Biochemist: The target is the carrier domain-containing protein from Corynebacterium.

Target sequence: MSLSPVELRADVAALLGVSVEALDDAAPLTDQGLDSMRLITLIEQWRAKGTEVDFFTISSLPCLRDWESYVCGEGSI

Starting minibinder: NEENEEEEEEGLTEEERRRRERILKRRMEKFLKELKREREEGEEKSEEAIRRKIERFRRRLLREYPEFRDLINRFVRIVMQ

This is the structural model for those sequences.
Amino acid sequence: MSLSPVELRADVAALLGVSVEALDDAAPLTDQGLDSMRLITLIEQWRAKGTEVDFFTISSLPCLRDWESYVCGEGSI
Amino acid sequence: NEENEEEEEEGLTEEERRRRERILKRRMEKFLKELKREREEGEEKSEEAIRRKIERFRRRLLREYPEFRDLINRFVRIVMQ
């Protein structure tokens, strides 16, 4: 089962302790309170749901919009 | 003929390089998970102690995986942010 954009945003917001509406799609997540330990927590949560995410790939992405493209994989057949 | 045998040590195949990269990435993730668990289990380690542990790990990886210097340095940068 793949992760939807709605679920991704909810997971990120919950981790950061903010509402989904408070997330800034274009700003770095590090400016919004994300650190590496919180990031590996998200990755483990997503693995438990069957979604594989590469730590080094996602941490190089500048903003949540890019995260959505990578994790959610729009354009699958 | 004396051949320079320098390249025998440096000539990892593309297949071996990719395999080593995968293993290295998994070791880095495991290390970060261990740091996280250590913090969550109530051991109050200073940020300084954590940074020293990360730097020690970095040096070990650079010794074992010199061909992945950029990846290792990127990991440390990410973890220390």

Every structure and binding outcome here is predicted, and none is measured.

The first mutant is L to Y at position 32, in the binder's first helix, where leucine rests against target S36, I40 and F55. How does this affect recognition?

Structural biologist: Predicted recognition suffers badly, so the starting design remains the incumbent, the best so far. The mutant has no reliable bound position. Tyrosine's large ring and hydroxyl probably fit poorly in the space leucine fills.

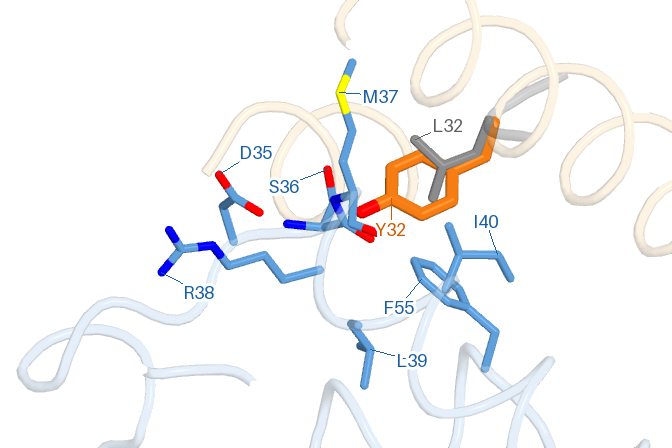
L to Y at position 32, overlaid on the earlier design's pose, with the old side chain gray, the new one orange and target residues, including S36, I40 and F55, blue. Throughout, dashed lines are the polar contacts of just the one model drawn; the text counts only contacts that most of the models share.

Biochemist: In the same helix, E29 touches target I40 and F55 and forms a salt bridge with R47, though it lies near the target's negatively charged D54. Would you keep E to S at position 29?

Structural biologist: Drop it; predicted binding falls steeply. No convincing arrangement of the complex emerges. Serine is short and neutral, so it probably gives up both the packing and the salt bridge, outweighing any relief from repulsion.

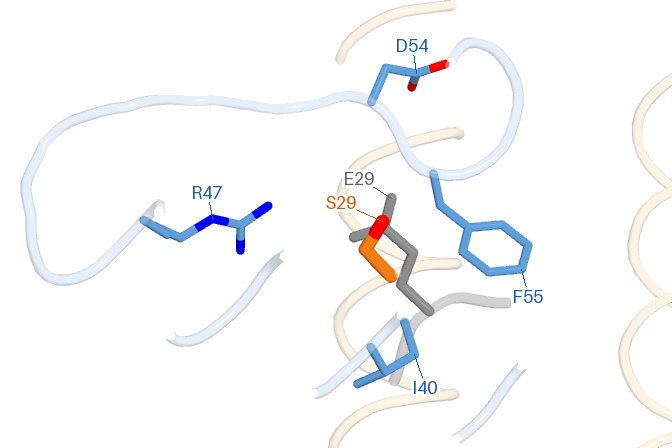
E to S at position 29, with target I40, R47, D54 and F55.

Biochemist: Further along, binder R39 lies against target M37. Does R to L at position 39 damage the interface?

Structural biologist: Yes, binding is expected to suffer. Leucine still reaches M37, so the contacts don't explain the loss.

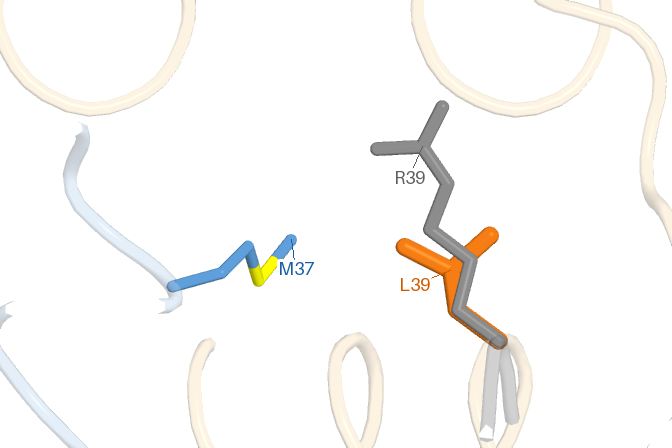
R to L at position 39, with target M37.

Biochemist: Back to the leucine that meets target S36, I40 and F55. Is L to T at position 32 favourable or unfavourable?

Structural biologist: Unfavourable in the prediction, and the mutant cannot be placed on the target with confidence. Threonine is smaller, more polar and less suited to a helix, so it may leave that hydrophobic patch poorly covered.

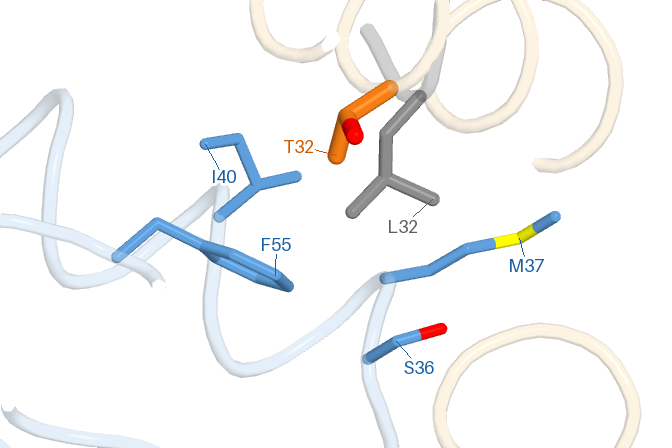
L to T at position 32, overlaid on the earlier design's pose, with target S36, M37, I40 and F55.

Biochemist: K36, in the binder's first helix, leans on target M37 and T41. How does K to L at position 36 change binding?

Structural biologist: It leaves predicted binding about as is, and the incumbent stays. Leucine keeps M37 but loses T41, while binder R39 gains a salt bridge with target D35. Those changes may offset each other.

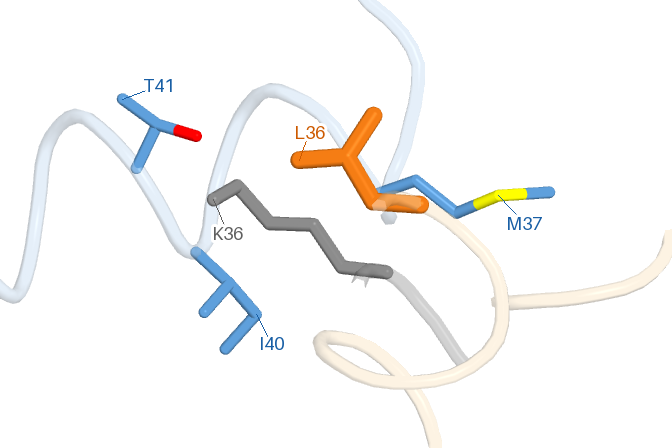
K to L at position 36, with target M37, I40 and T41.

Biochemist: In the binder's third helix, V79 only grazes target S36. Is V to S at position 79 worth it?

Structural biologist: Probably not; binding is predicted to fall. Serine grazes S36 too, but binder F75 loses its contact with target F55. The valine may help hold neighbouring side chains in place.

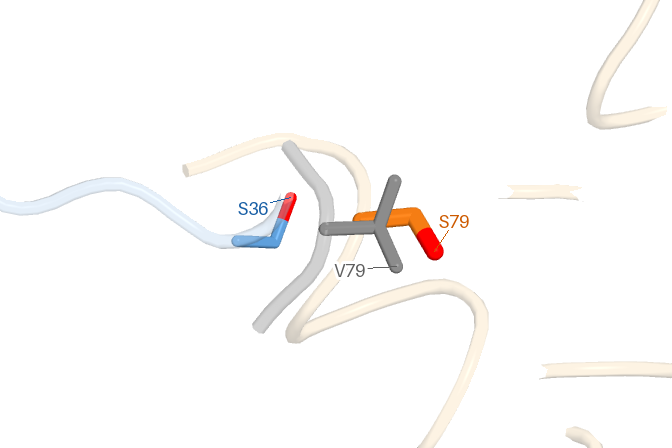
V to S at position 79, with target S36.

Biochemist: Next door, binder I78 sits against target F55 and S59. What does I to V at position 78 do for recognition?

Structural biologist: Predicted recognition improves, and this mutant becomes the incumbent. Valine touches the same residues, so the contacts offer no clear explanation. Perhaps the shorter side chain, still branched and hydrophobic, fits more comfortably.

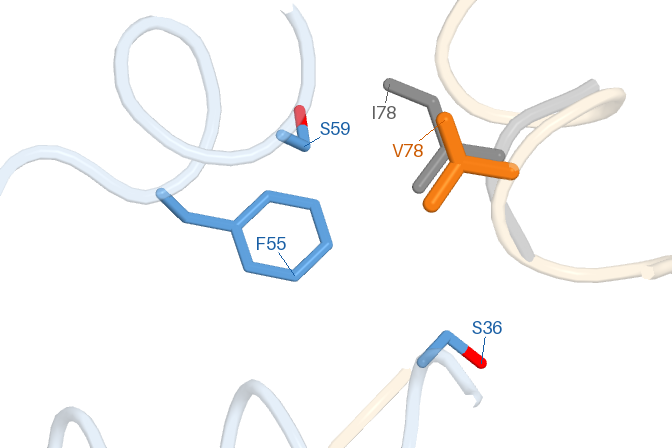
I to V at position 78, with target S36, F55 and S59.

Biochemist: With V78 carried forward, would you keep or drop V to A at position 79, where valine brushes target S36?

Structural biologist: Drop it; modelled binding suffers. Alanine makes a backbone hydrogen bond to S36, but that apparently fails to make up for the lost hydrophobic bulk.

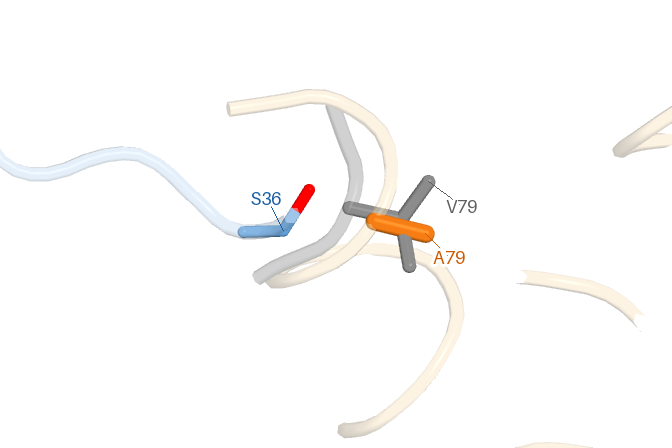
V to A at position 79, with target S36.

Biochemist: K33, in the binder's first helix, lies along target I40 and E44, forming a salt bridge with E44 near the target's positive R47. Does K to R at position 33 harm the interface?

Structural biologist: Yes, the prediction is for weaker binding. Arginine retains the salt bridge and the nearby like charge, but loses the packing against I40 and E44. That suggests the fit of lysine's hydrocarbon stem matters along with its charge.

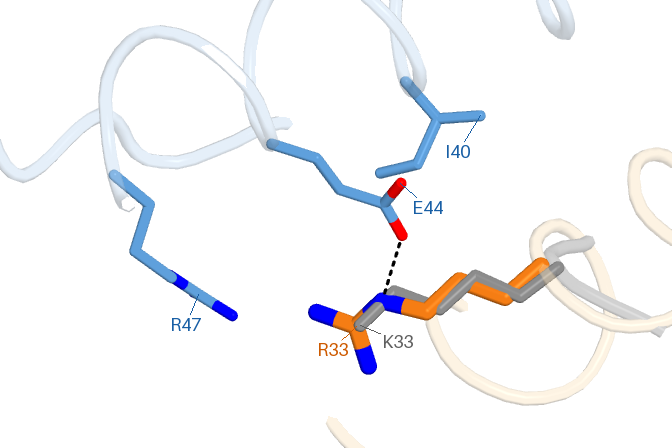
K to R at position 33, with target I40, E44 and R47.

Biochemist: R74, in the binder's third helix, has no consistent contact with the target. Is R to F at position 74 favourable or unfavourable?

Structural biologist: Favourable for predicted binding, so F74 joins V78 in the new incumbent. The ring settles against target F56, S59 and S60. It probably extends the hydrophobic cover that binder M28, L71 and F75 already give to target F56.

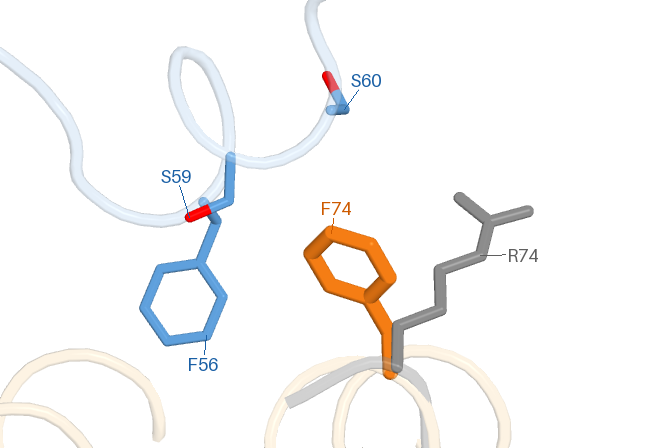
R to F at position 74, with target F56, S59 and S60.

Biochemist: In this incumbent, V79 still just skims target S36. How does V to A at position 79 change binding now?

Structural biologist: It erodes computed binding again. Alanine only skims S36, and while binder L35 gains packing against target M37, binder L32 loses target I40. Shrinking this valine may shift how the helices sit on the target.

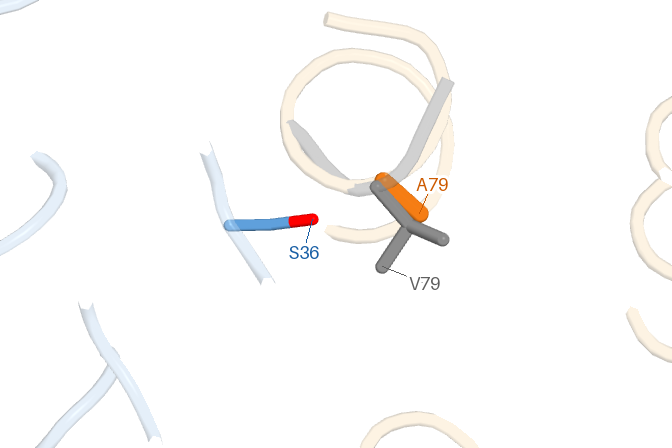
V to A at position 79, with target S36.

Biochemist: What about F to L at position 57, in the binder's second helix? The phenylalanine makes no lasting target contact. Worth it?

Structural biologist: Not for binding; little change is expected, and the incumbent stays. Leucine doesn't engage the target either, and presumably serves as an adequate hydrophobic replacement within the binder.

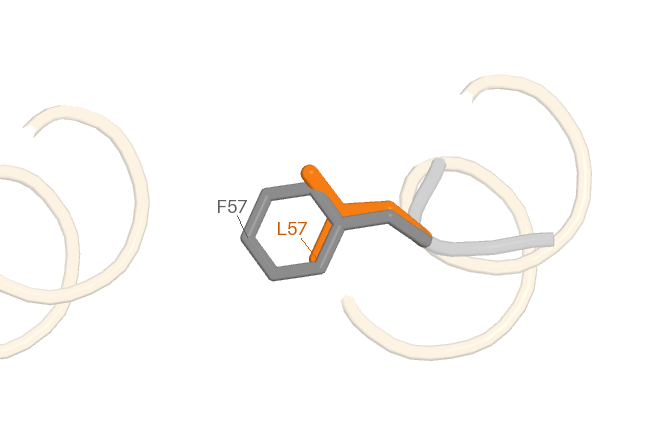
F to L at position 57, with no target residue close enough to be drawn.

Biochemist: Binder L32 now nestles among target S36, M37, I40 and F55. How does L to F at position 32 affect recognition?

Structural biologist: Predicted recognition suffers greatly. Phenylalanine keeps those partners, and binder K36 even gains target I40, so the contacts alone don't account for it. Taken with tyrosine and threonine, it suggests that this site needs leucine's size and shape, and that being hydrophobic isn't enough.

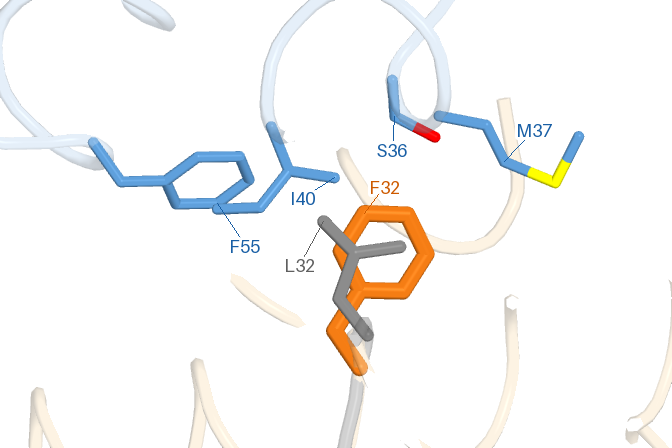
L to F at position 32, with target S36, M37, I40 and F55.

Biochemist: E47, in the binder's second helix, has no regular partner on the target. Would you keep E to A at position 47?

Structural biologist: Either way; predicted binding hardly shifts, so the incumbent retains glutamate. Alanine finds no partner either. Binder K36 loses target T41, a contact that seems dispensable, as it does with leucine at position 36.

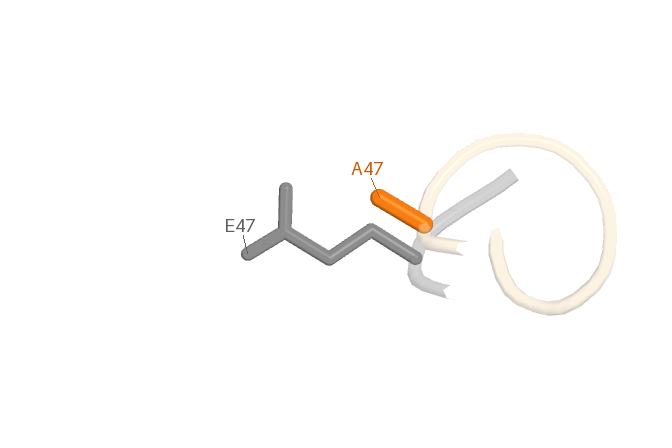
E to A at position 47, with no target residue near enough to be drawn.

Biochemist: Binder I50, in that same helix, also lacks a stable target contact. Does I to K at position 50 damage the interface?

Structural biologist: No, binding is expected to hold, though the substitution isn't carried forward. Lysine just reaches target M37, probably too lightly to matter.

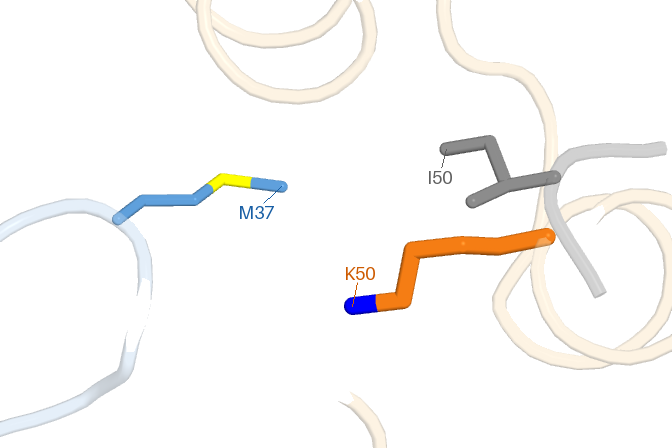
I to K at position 50, with target M37.

Biochemist: L35, in the incumbent's first helix, makes only glancing contact with target M37. Is L to N at position 35 favourable or unfavourable?

Structural biologist: Strongly unfavourable for predicted binding. Asparagine makes a similar glancing contact, which leaves the loss unexplained. Being polar and a poor helix former, it may unsettle the helix that presents L32 and K36 to the target.

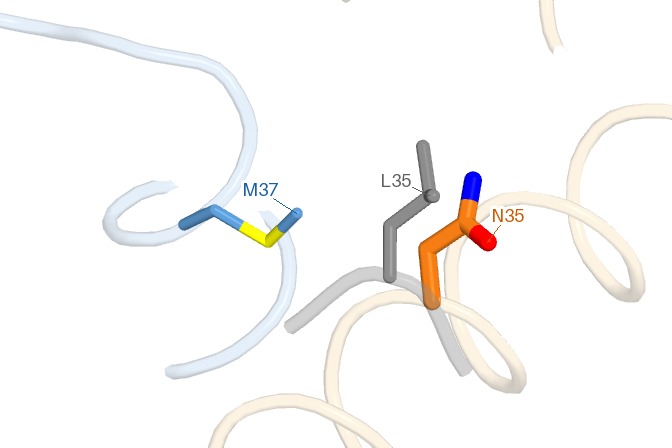
L to N at position 35, with target M37.

Biochemist: Which design comes out best overall?

Structural biologist: The one combining I to V at position 78 with R to F at position 74. It is predicted to bind far better than the starting design, with moderate confidence in the modelled interface.

Final sequence: NEENEEEEEEGLTEEERRRRERILKRRMEKFLKELKREREEGEEKSEEAIRRKIERFRRRLLREYPEFRDLINFFVRVVMQ

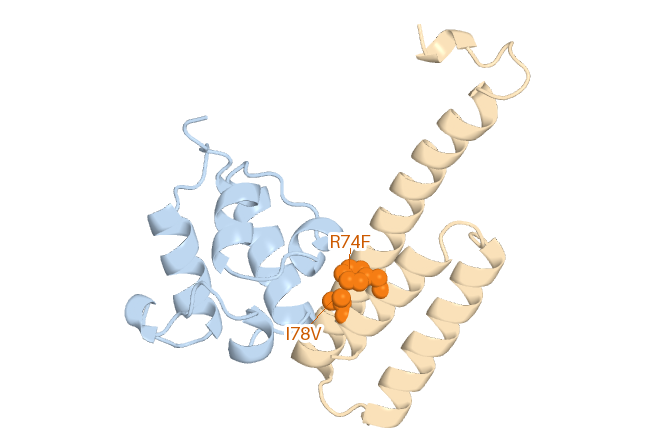
The whole final complex, with the target pale blue, the binder pale orange and the changed side chains, F74 and V78, as orange spheres.

Biochemist: So what does this target want from a binder?

Structural biologist: The predictions favour hydrophobic cover over target M37, I40, F55 and F56, flanked by salt bridges. On the binder's first helix, that means leucine at 32, glutamate at 29 to pair with target R47, and lysine at 33 to pair with target E44 while packing against I40. Leucine at 35 and arginine at 39 are preferred to the replacements tried, for less obvious reasons. Binder K25 also pairs with target D54, though no mutant tests it.

On the third helix, they favour an aromatic ring at 74 against target F56, S59 and S60, a compact valine at 78 against F55 and S59, and valine at 79, probably as support. Binder M28, L71 and F75, also untested, complete the cover over target F56. Binder positions 36, 47, 50 and 57 tolerate the substitutions tried, without gain.

The predictions argue against aromatic or small polar side chains at 32, serine at 29, arginine at 33, asparagine at 35, leucine at 39 and shrinking the valine at 79. They also advise against treating a residue as free to change just because it scarcely meets the target.